# Editing a nanobody against a thioredoxin domain-containing protein

The target was a thioredoxin domain-containing protein from Taeniidae.

Target sequence: MSKYEGSVQELDPHRLGQIEKQSRYSKTTHVILFYAAWCGHCEDLMSTFNEAAKVLSAKYSDIAFGKIDASKYKQELVHHDIKGYPTLMTLVDGNYKKFSGKRTLENISDFVGNSMSK

Starting nanobody, numbered sequentially rather than by an antibody scheme: QVQLQESGGGLVQAGGSLRLSCAASGRTSSIEAMGWFRQAPGKEREFVAAVRWSDGKTYNADSVKGRFTISRDNAKNTVSLQMNSLKPEDTAVYYCAALVYNAGTGLFYDYWGQGTQVTVSS

Co-folded model of the target and the binder:
């Protein structure tokens, strides 16, 4: 069980790169929110994302949550296929999956659970 | 779809003032926010200030609070950044940015200007 229940790590491109390299050799599923920090509309999703982190980290031991301001780091993230904000992805065994659908706690939880079960 | 044009950059002495402007053109009806970022050589791009279109709420980085004021004009497609009490640390390329909502995708998309140089001499 993580000592940081439900905590979401703020990432920069360097740390994201480390996570991507480690993902191929780790059982940890990373759930990553690509957001735009200066947009007020993203604040509503952030609340839901934080709650998802809390709930899912209590349920699973091999899961980590992060977020990165993709508008700030747009050039560094050109290869991540971020077409708009917010974009939610899981990273499992070096592979990204992108969330689609209504951004509710239930739908995000199902998406993450499905990404973990493959 | 949205084009941004900055103006007003230049050289100014420390303690001085400068006003940046940014005009949006193209498909501007779905602009949700406009603002300013800056990047000094060798540093990460950082947020400076923004204004939300729907209600006029402003956002300011702590480093510029009390010195910089963002406003939108009556055309609603233009924002200005009034920069007072300028310091050498404010030297950077200043980029205008806009967030535009696309109802078809449900996502917000950012658009960026080419940047304007602000240099503050001591």
């Amino acid at each position: 069980m993580s000592k940081y229940e439900g905590s979401v790590q703020e990432l920069d491109p360097h740390r994201l790169g480390q996570i991507e390299k480690q993902s191929r050799y780790s059982k940890t599923t990373h759930v990553i929110l690509f957001y735009a920090a200066w947009c007020g509309h993203c604040e509503d999703l952030m609340s839901t994302f934080n709650e998802a982190a809390k709930v899912l980290s209590a349920k699973y031991s091999d899961i980590a949550f992060g977020k990165i301001d993709a508008s700030k780091y747009k050039q560094e993230l050109v290869h991540h296929d971020i077409k708009g904000y917010p974009t939610l992805m899981t990273l499992v065994d070096g592979n990204y999956k992108k969330f689609s659908g209504k951004r509710t706690l239930e739908n995000i939880s199902d998406f993450v659970g499905n990404s973990m079960s493959k | 779809q949205v084009q941004l044009q900055e103006s007003g950059g230049g050289l100014v002495q420390a303690g001085g003032s400068l006003r940046l402007s940014c005009a949006a053109s193209g498909r501007t009806s779905s602009i949700e926010a406009m603002g300013w970022f800056r990047q000094a050589p060798g540093k990460e791009r950082e947020f400076v200030a923004a204004v939300r279109w729907s209600d006029g709420k402003t956002y300011n980085a702590d480093s510029v609070k009390g010195r910089f004021t963002i406003s939108r004009d009556n055309a609603k497609n233009t924002v200005s950044l009034q920069m007072n009490s300028l310091k050498p640390e404010d030297t950077a390329v200043y980029y205008c940015a806009a967030l535009v909502y696309n109802a078809g995708t449900g996502l917000f998309y950012d658009y960026w200007g080419q940047g304007t140089q602000v240099t503050v001499s001591s």

All structures and binding changes described here were computed predictions, not measurements.

## 1. E32D+R52H

When E32D+R52H was introduced into the starting nanobody, predicted binding improved, and this design became the parent for the next edits. In CDR1, the shorter Asp32 kept the hydrogen bond and packing that Glu32 had made with target His41. In CDR2, His52 settled against target Gly40, which Arg52 had only grazed. Compact side chains may suit this helical patch, although neither edit was tested alone. Framework Arg45 also gained a hydrogen bond to the backbone of target Ser71.

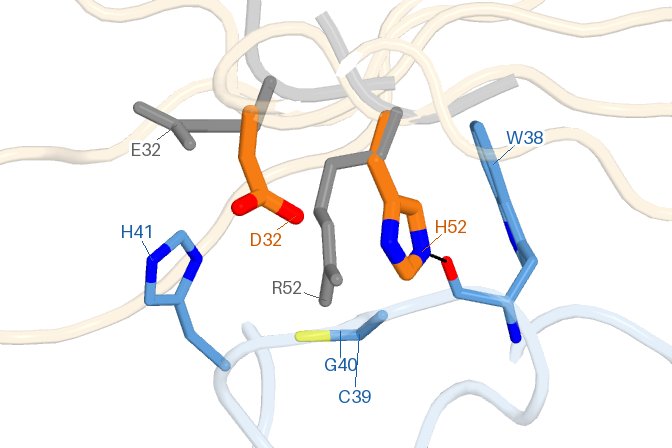
E32D+R52H beside target Trp38, Cys39, Gly40 and His41, with old side chains gray, new ones orange and target residues blue. The close-ups each come from a single predicted structure, whose polar contacts are dashed; a bond that most other predictions lack is treated as absent in the text.

## 2. F108H+Y109R

Incorporating F108H+Y109R reduced predicted affinity, so the parent was kept. In CDR3, His108 preserved the contacts of Phe108 with target Cys39 and His41, along with the main-chain hydrogen bond to target Tyr85. Arg109, however, only brushed target Lys83, whereas Tyr109 had rested on both Lys83 and Gly84. Trading a flat ring for a positive charge near a lysine was a plausible cost. The new bond from binder Arg45 also disappeared.

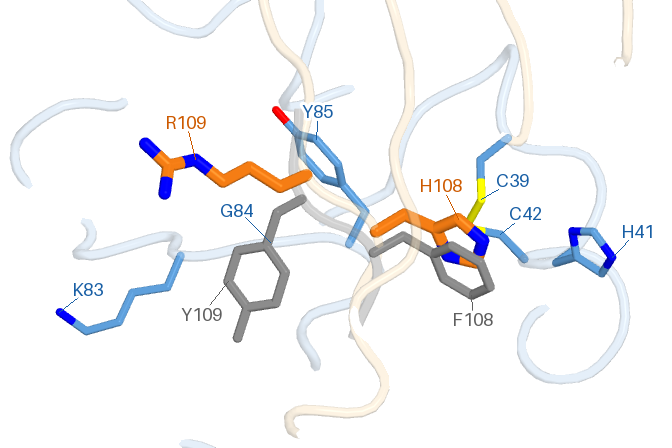
F108H+Y109R with target Cys39, His41, Lys83, Gly84 and Tyr85.

## 3. L107T+Y109W

L107T+Y109W left the modelled hold on the target far looser than the parent's and was discarded. In the parent, Leu107 and Tyr109 together covered the target loop from Lys83 to Pro86. The edited binder could not be placed reliably, so no new contacts were available to explain the loss.

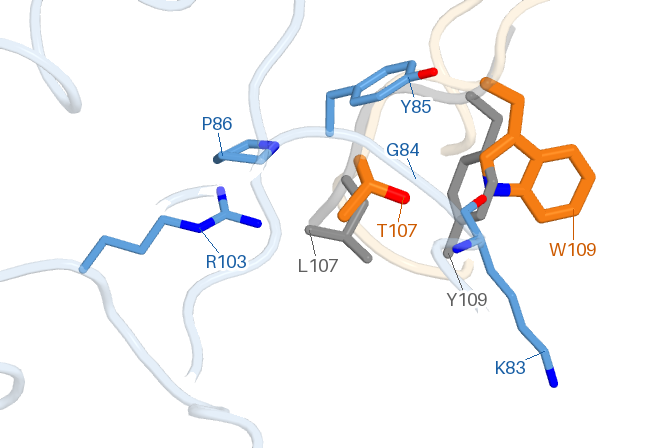
L107T+Y109W with the target's Lys83 to Pro86 loop and Arg103.

## 4. H52W

The H52W design underperformed the parent in predicted binding and was set aside. Trp52 lay against target Cys39 and His41 instead of Gly40. Contacts appeared elsewhere, but binder Asp32 lost its hydrogen bond and packing with target His41, and binder Ala33 parted from target Trp38. The larger ring seemed to gain its place at its neighbours' expense.

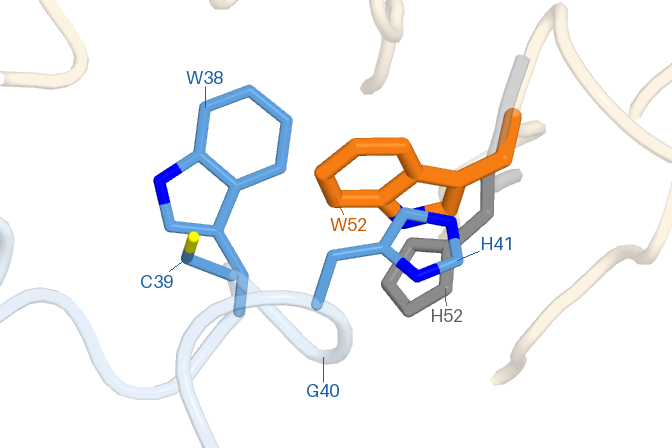
H52W beside target Trp38, Cys39, Gly40 and His41.

## 5. F108A

With F108A introduced, predicted binding improved greatly, giving a new parent. Ala108 gave up the ring's contacts with target Cys39 and His41 but kept the backbone-to-backbone hydrogen bond with target Tyr85. Binder Tyr101 now met target His41 and binder Tyr59 bonded to target Glu43, while hydrogen bonds from binder Arg45 and Asp110 lapsed. This single edit suggested that position 108 served mainly through its backbone, and that a ring there hindered a better fit around His41.

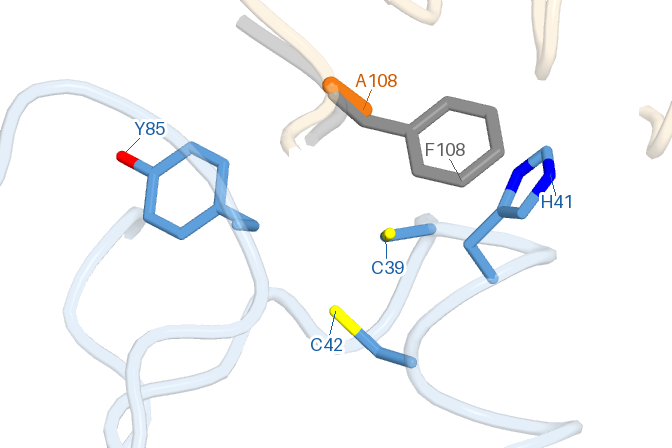
F108A among target Cys39, His41, Cys42 and Tyr85.

## 6. D32T+L99Y

Incorporating D32T+L99Y sharply reduced predicted affinity, and the parent stood. Asp32 had nestled against target Gly40 and His41, hydrogen bonding to their backbone and to the histidine side chain; Thr32 scarcely reached His41. Tyr99, in CDR3, kept the leucine's contacts with target Trp38 and Cys39 but exchanged Tyr85 for Ala36. Binder His52 also left target Gly40. Either the missing carboxylate or the added bulk could have been responsible.

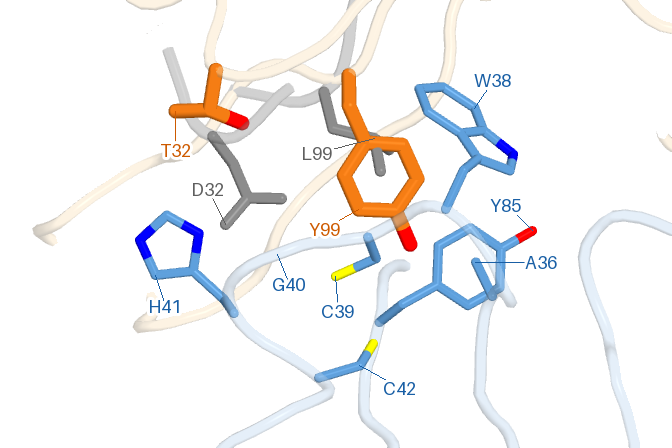
D32T+L99Y with target Ala36, Trp38 to Cys42, and Tyr85.

## 7. D32L+Y101F

D32L+Y101F made the computed hold much looser than the parent's and was dropped. Neither Leu32 nor Phe101 kept a stable contact, whereas Asp32 had engaged target Gly40 and His41, and Tyr101 had leaned on His41. Leucine resembles aspartate in shape but its side chain cannot accept hydrogen bonds, which pointed to a polar requirement at position 32. The loss of the tyrosine hydroxyl may also have mattered.

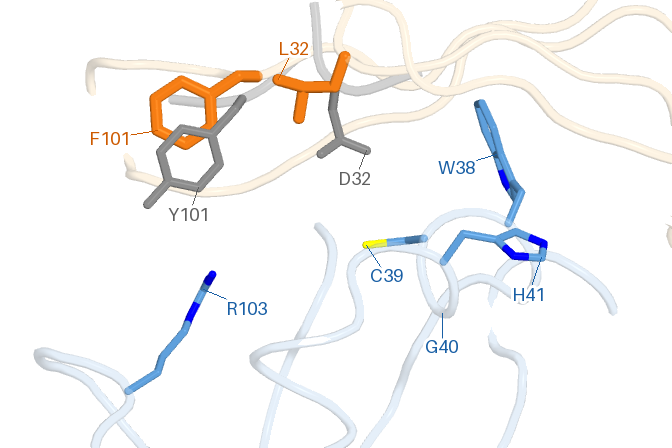
D32L+Y101F with target Trp38 to His41 and Arg103.

## 8. D32Y+Y59R

Predicted binding of the D32Y+Y59R design fell far short of the parent's, and it was not kept. Tyr32 spread over target Cys39, Gly40 and His41, but of the aspartate's hydrogen bonds it retained only that to the His41 backbone. In CDR2, Arg59 bonded to the backbone of target Ala37, replacing the link from Tyr59 to target Glu43. Binder His52 lost target Gly40. Broader packing apparently did not make up for these losses.

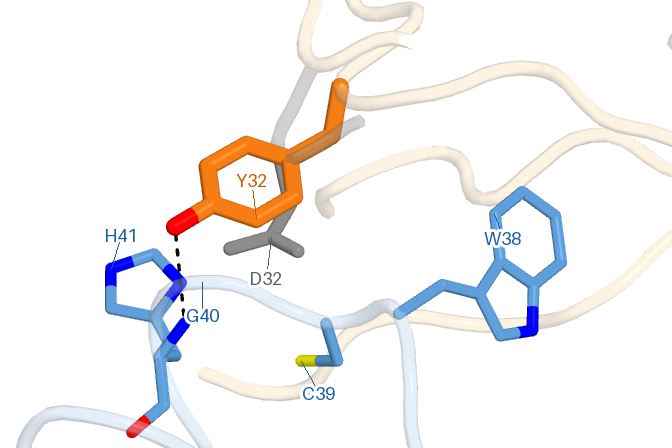
D32Y beside target Trp38, Cys39, Gly40 and His41.

## 9. L99V+G106R

When L99V+G106R was introduced, predicted binding weakened greatly, leaving the parent in place. Val99 still touched target Trp38 and Cys39 but no longer reached Tyr85. Arg106 kept the backbone hydrogen bond to target Arg103 and added contact with target Gly101, yet it brought a positive charge near that arginine. Both a less filled interface and charge repulsion were plausible causes.

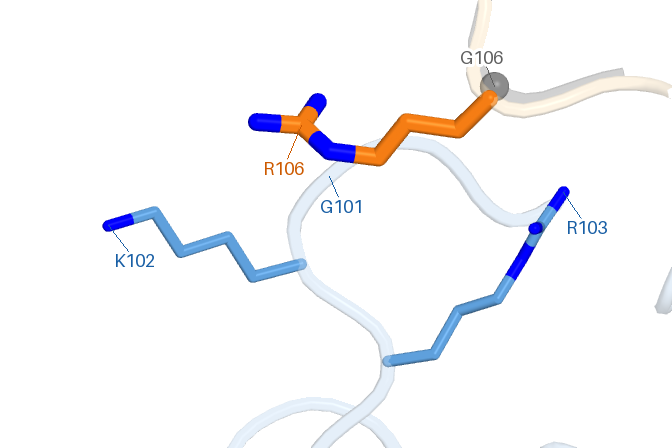
G106R beside target Gly101, Lys102 and Arg103.

## 10. Y59S+G106D

Incorporating Y59S+G106D boosted predicted affinity, and both edits were carried forward. Asp106 retained the backbone hydrogen bond to target Arg103 and added packing and a salt bridge with it. Ser59 made no lasting contact, forfeiting the bond to target Glu43, and binder His52 lost a bond to the backbone of target Trp38. Charge pairing was the likeliest source of the gain, consistent with the opposite outcome for the Arg106 design, though both designs carried a second edit.

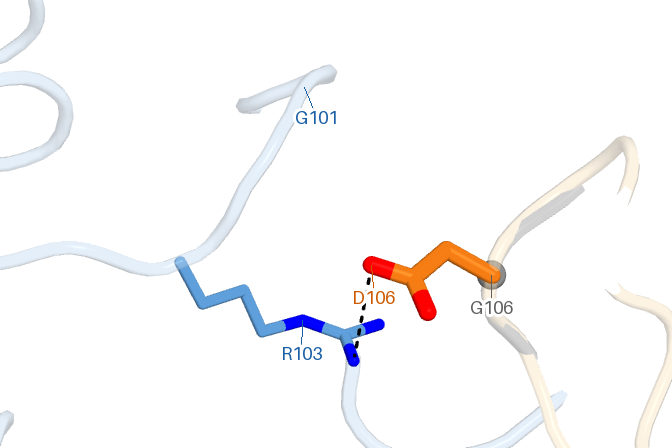
G106D beside target Gly101 and Arg103.

## 11. Y101V+D110E

Y101V+D110E left the modelled hold tighter, and this design became the parent. Val101 maintained contact with target His41 using a smaller side chain. Glu110 kept the aspartate's salt bridge to target Lys74 and also reached target Tyr85, adding packing and a hydrogen bond. Elsewhere in CDR3, the Thr105 backbone bonded to target Arg103 and Asp106 bonded to target His41, while binder Asp32 lost its bond to that histidine's side chain. Longer reach at 110 and more room near 101 may both have helped.

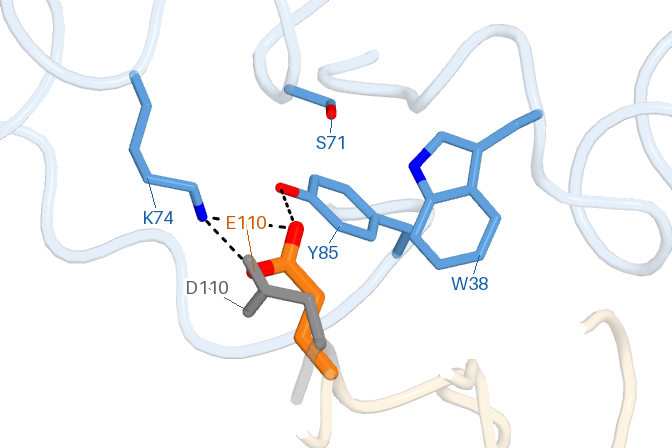
D110E with target Trp38, Ser71, Lys74 and Tyr85.

## 12. G35L+L99S

The G35L+L99S design greatly underperformed the parent in predicted binding and was discarded. Leu35, in CDR1, pressed against target Trp38, which Gly35 had hardly met. Ser99 kept only Trp38, losing target Cys39 and Tyr85. Binder Ala33 and Phe47 both came away from the tryptophan, suggesting that the space above Gly35 was room it needed, although shrinking Leu99 could also explain the result.

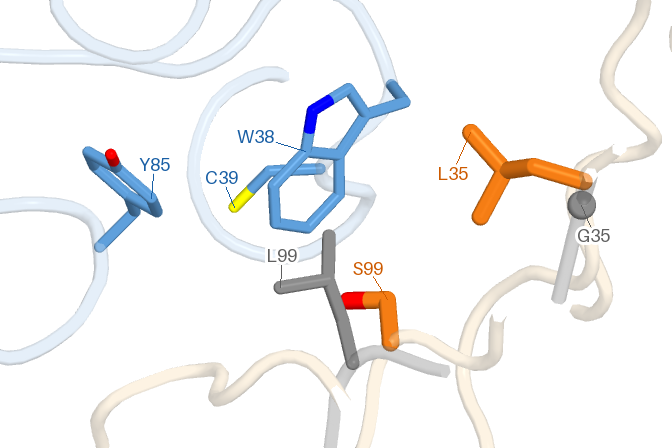
G35L+L99S with target Trp38, Cys39 and Tyr85.

## 13. G35H+L99F

With G35H+L99F introduced, predicted binding weakened sharply, and the parent remained. His35 contacted target Trp38, while Phe99 kept all the leucine's partners and added target Ala36. Yet binder Asp32, Ala33 and His52 lost their packing against target His41, Trp38 and Gly40, respectively. Extra bulk around the tryptophan probably pushed the neighbouring surfaces apart.

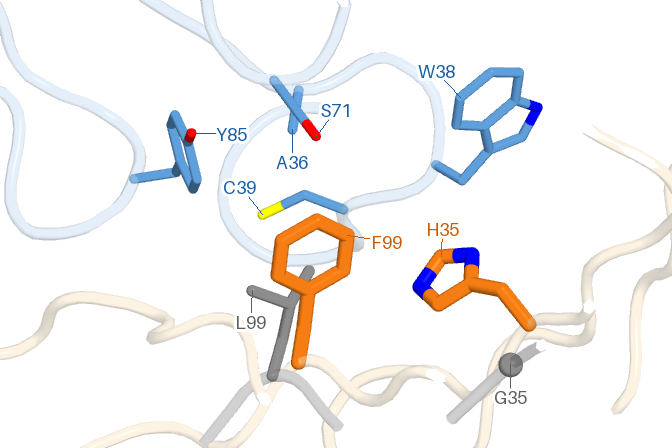
G35H+L99F with target Ala36, Trp38, Cys39, Ser71 and Tyr85.

## 14. D106G+A108F

Incorporating D106G+A108F, which restored two starting residues, greatly reduced predicted affinity, so neither was retained. Gly106 kept only a backbone bond to target Arg103, losing the salt bridge and the bonds to target His41. Phe108 lay against target Cys39, His41 and Tyr85, while binder Val101 lost His41. This mirrored design 5 and supported the inference that a ring at 108 competed with more useful contacts.

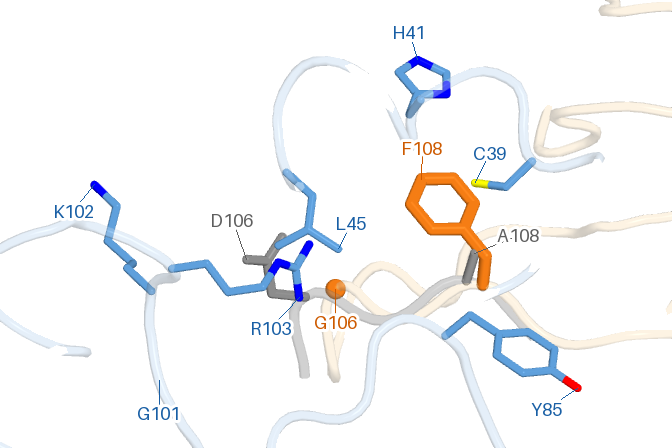
D106G+A108F with target Cys39, His41, Tyr85 and Arg103.

## 15. T105R+L107W

T105R+L107W left the computed hold far looser than the parent's and was set aside. Arg105 found no steady partner, losing the threonine's backbone bond to target Arg103. Trp107 still covered target Gly84 and Tyr85 but touched Lys83 instead of Arg103, and binder Asp106 lost its bonds to target His41. Added charge, bulk or both appeared to unsettle this stretch of CDR3.

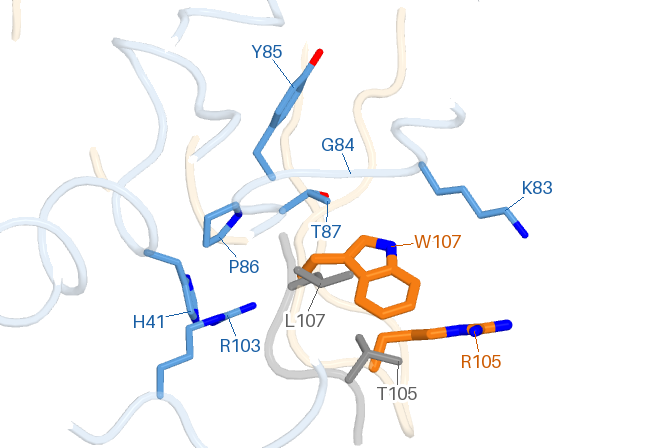
T105R+L107W with target His41, Lys83 to Thr87, and Arg103.

## 16. D32T+L107D

The D32T+L107D design trailed the parent by a wide margin in predicted binding and was dropped. Thr32 touched target His41 but lacked the aspartate's bonds to the Gly40 and His41 backbone. Asp107 formed a salt bridge with target Arg103, yet of the leucine's packing partners it kept only target Gly84. The salt bridge between binder Lys57 and target Glu43 also vanished. The new charge pair seemingly could not offset these losses.

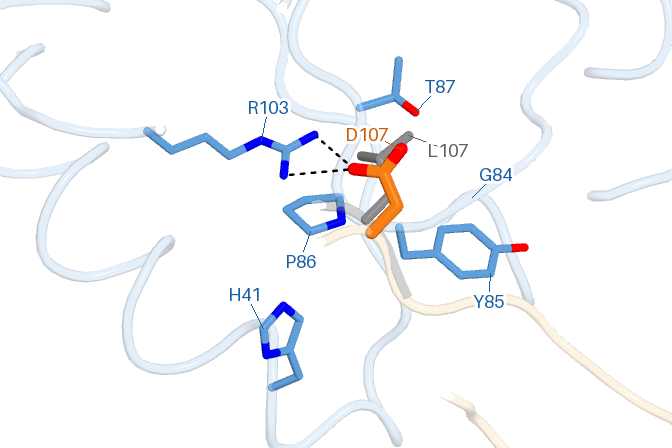
L107D with target His41, Gly84 to Thr87, and Arg103.

## 17. D32N+H52R

When D32N+H52R was introduced, predicted binding weakened greatly, and the parent was kept. Asn32 bonded to the backbone of target Gly40 but no longer to that of His41. Arg52 traded contact with Gly40 for a salt bridge to target Glu43, and binder residues 105 to 107 lost contacts with target Arg103. A neutral amide may be a poorer partner for backbone NH groups than a carboxylate, though its effect could not be separated from the arginine's.

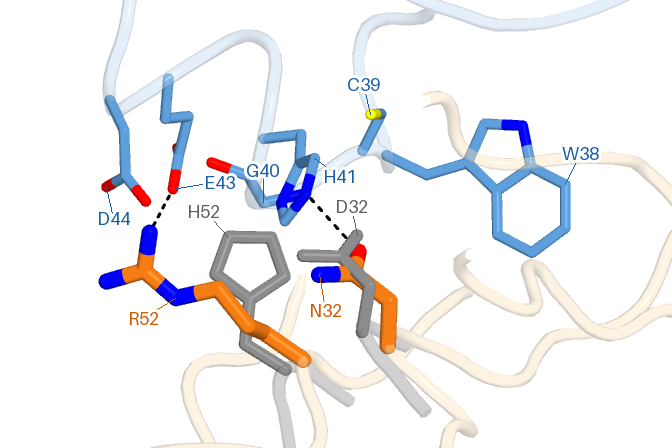
D32N+H52R with target Trp38 to His41, Glu43 and Asp44.

## What the predictions favored

Design 11 was the best overall, with predicted binding far better than the starting nanobody's and a confidently modelled interface. It carried E32D+R52H+Y59S+Y101V+G106D+F108A+D110E.

Final sequence: QVQLQESGGGLVQAGGSLRLSCAASGRTSSIDAMGWFRQAPGKEREFVAAVHWSDGKTSNADSVKGRFTISRDNAKNTVSLQMNSLKPEDTAVYYCAALVVNAGTDLAYEYWGQGTQVTVSS

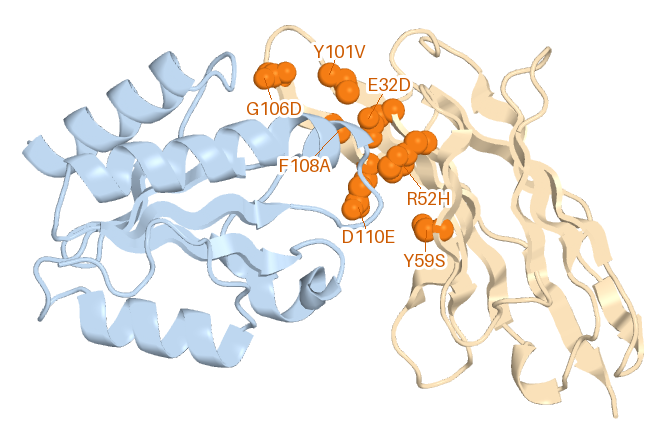
The final complex, with the target pale blue, the binder pale orange and side chains that differ from the start as orange spheres.

The predictions favored a binder that received target Trp38 in a hydrophobic cradle of Ala33, Phe37, Phe47, Ala50, Ala97 and Leu99. Beside it, target Gly40 and His41 were best served by aspartate at binder position 32, bonding to their backbone, with the compact His52 and Val101 alongside. Binder Lys57 paired with target Glu43.

Along the target loop from Lys83 to Tyr85, the favored CDR3 placed a small Ala108, bonded through its backbone, between the packing side chains of Leu107 and Tyr109. Acids flanked this segment, with Asp106 facing target Arg103 and Glu110 facing target Lys74. Only the benefit of alanine at 108 was isolated by a single edit; the other gains came in pairs.

The predictions disfavored phenylalanine at binder position 108 and tryptophan at 52. They also went against every paired design that replaced Asp32, Leu99, Leu107 or Tyr109, enlarged Gly35, or put arginine into CDR3 near the target's basic residues. Added bulk or a fresh salt bridge tended not to help when it displaced the contacts around it.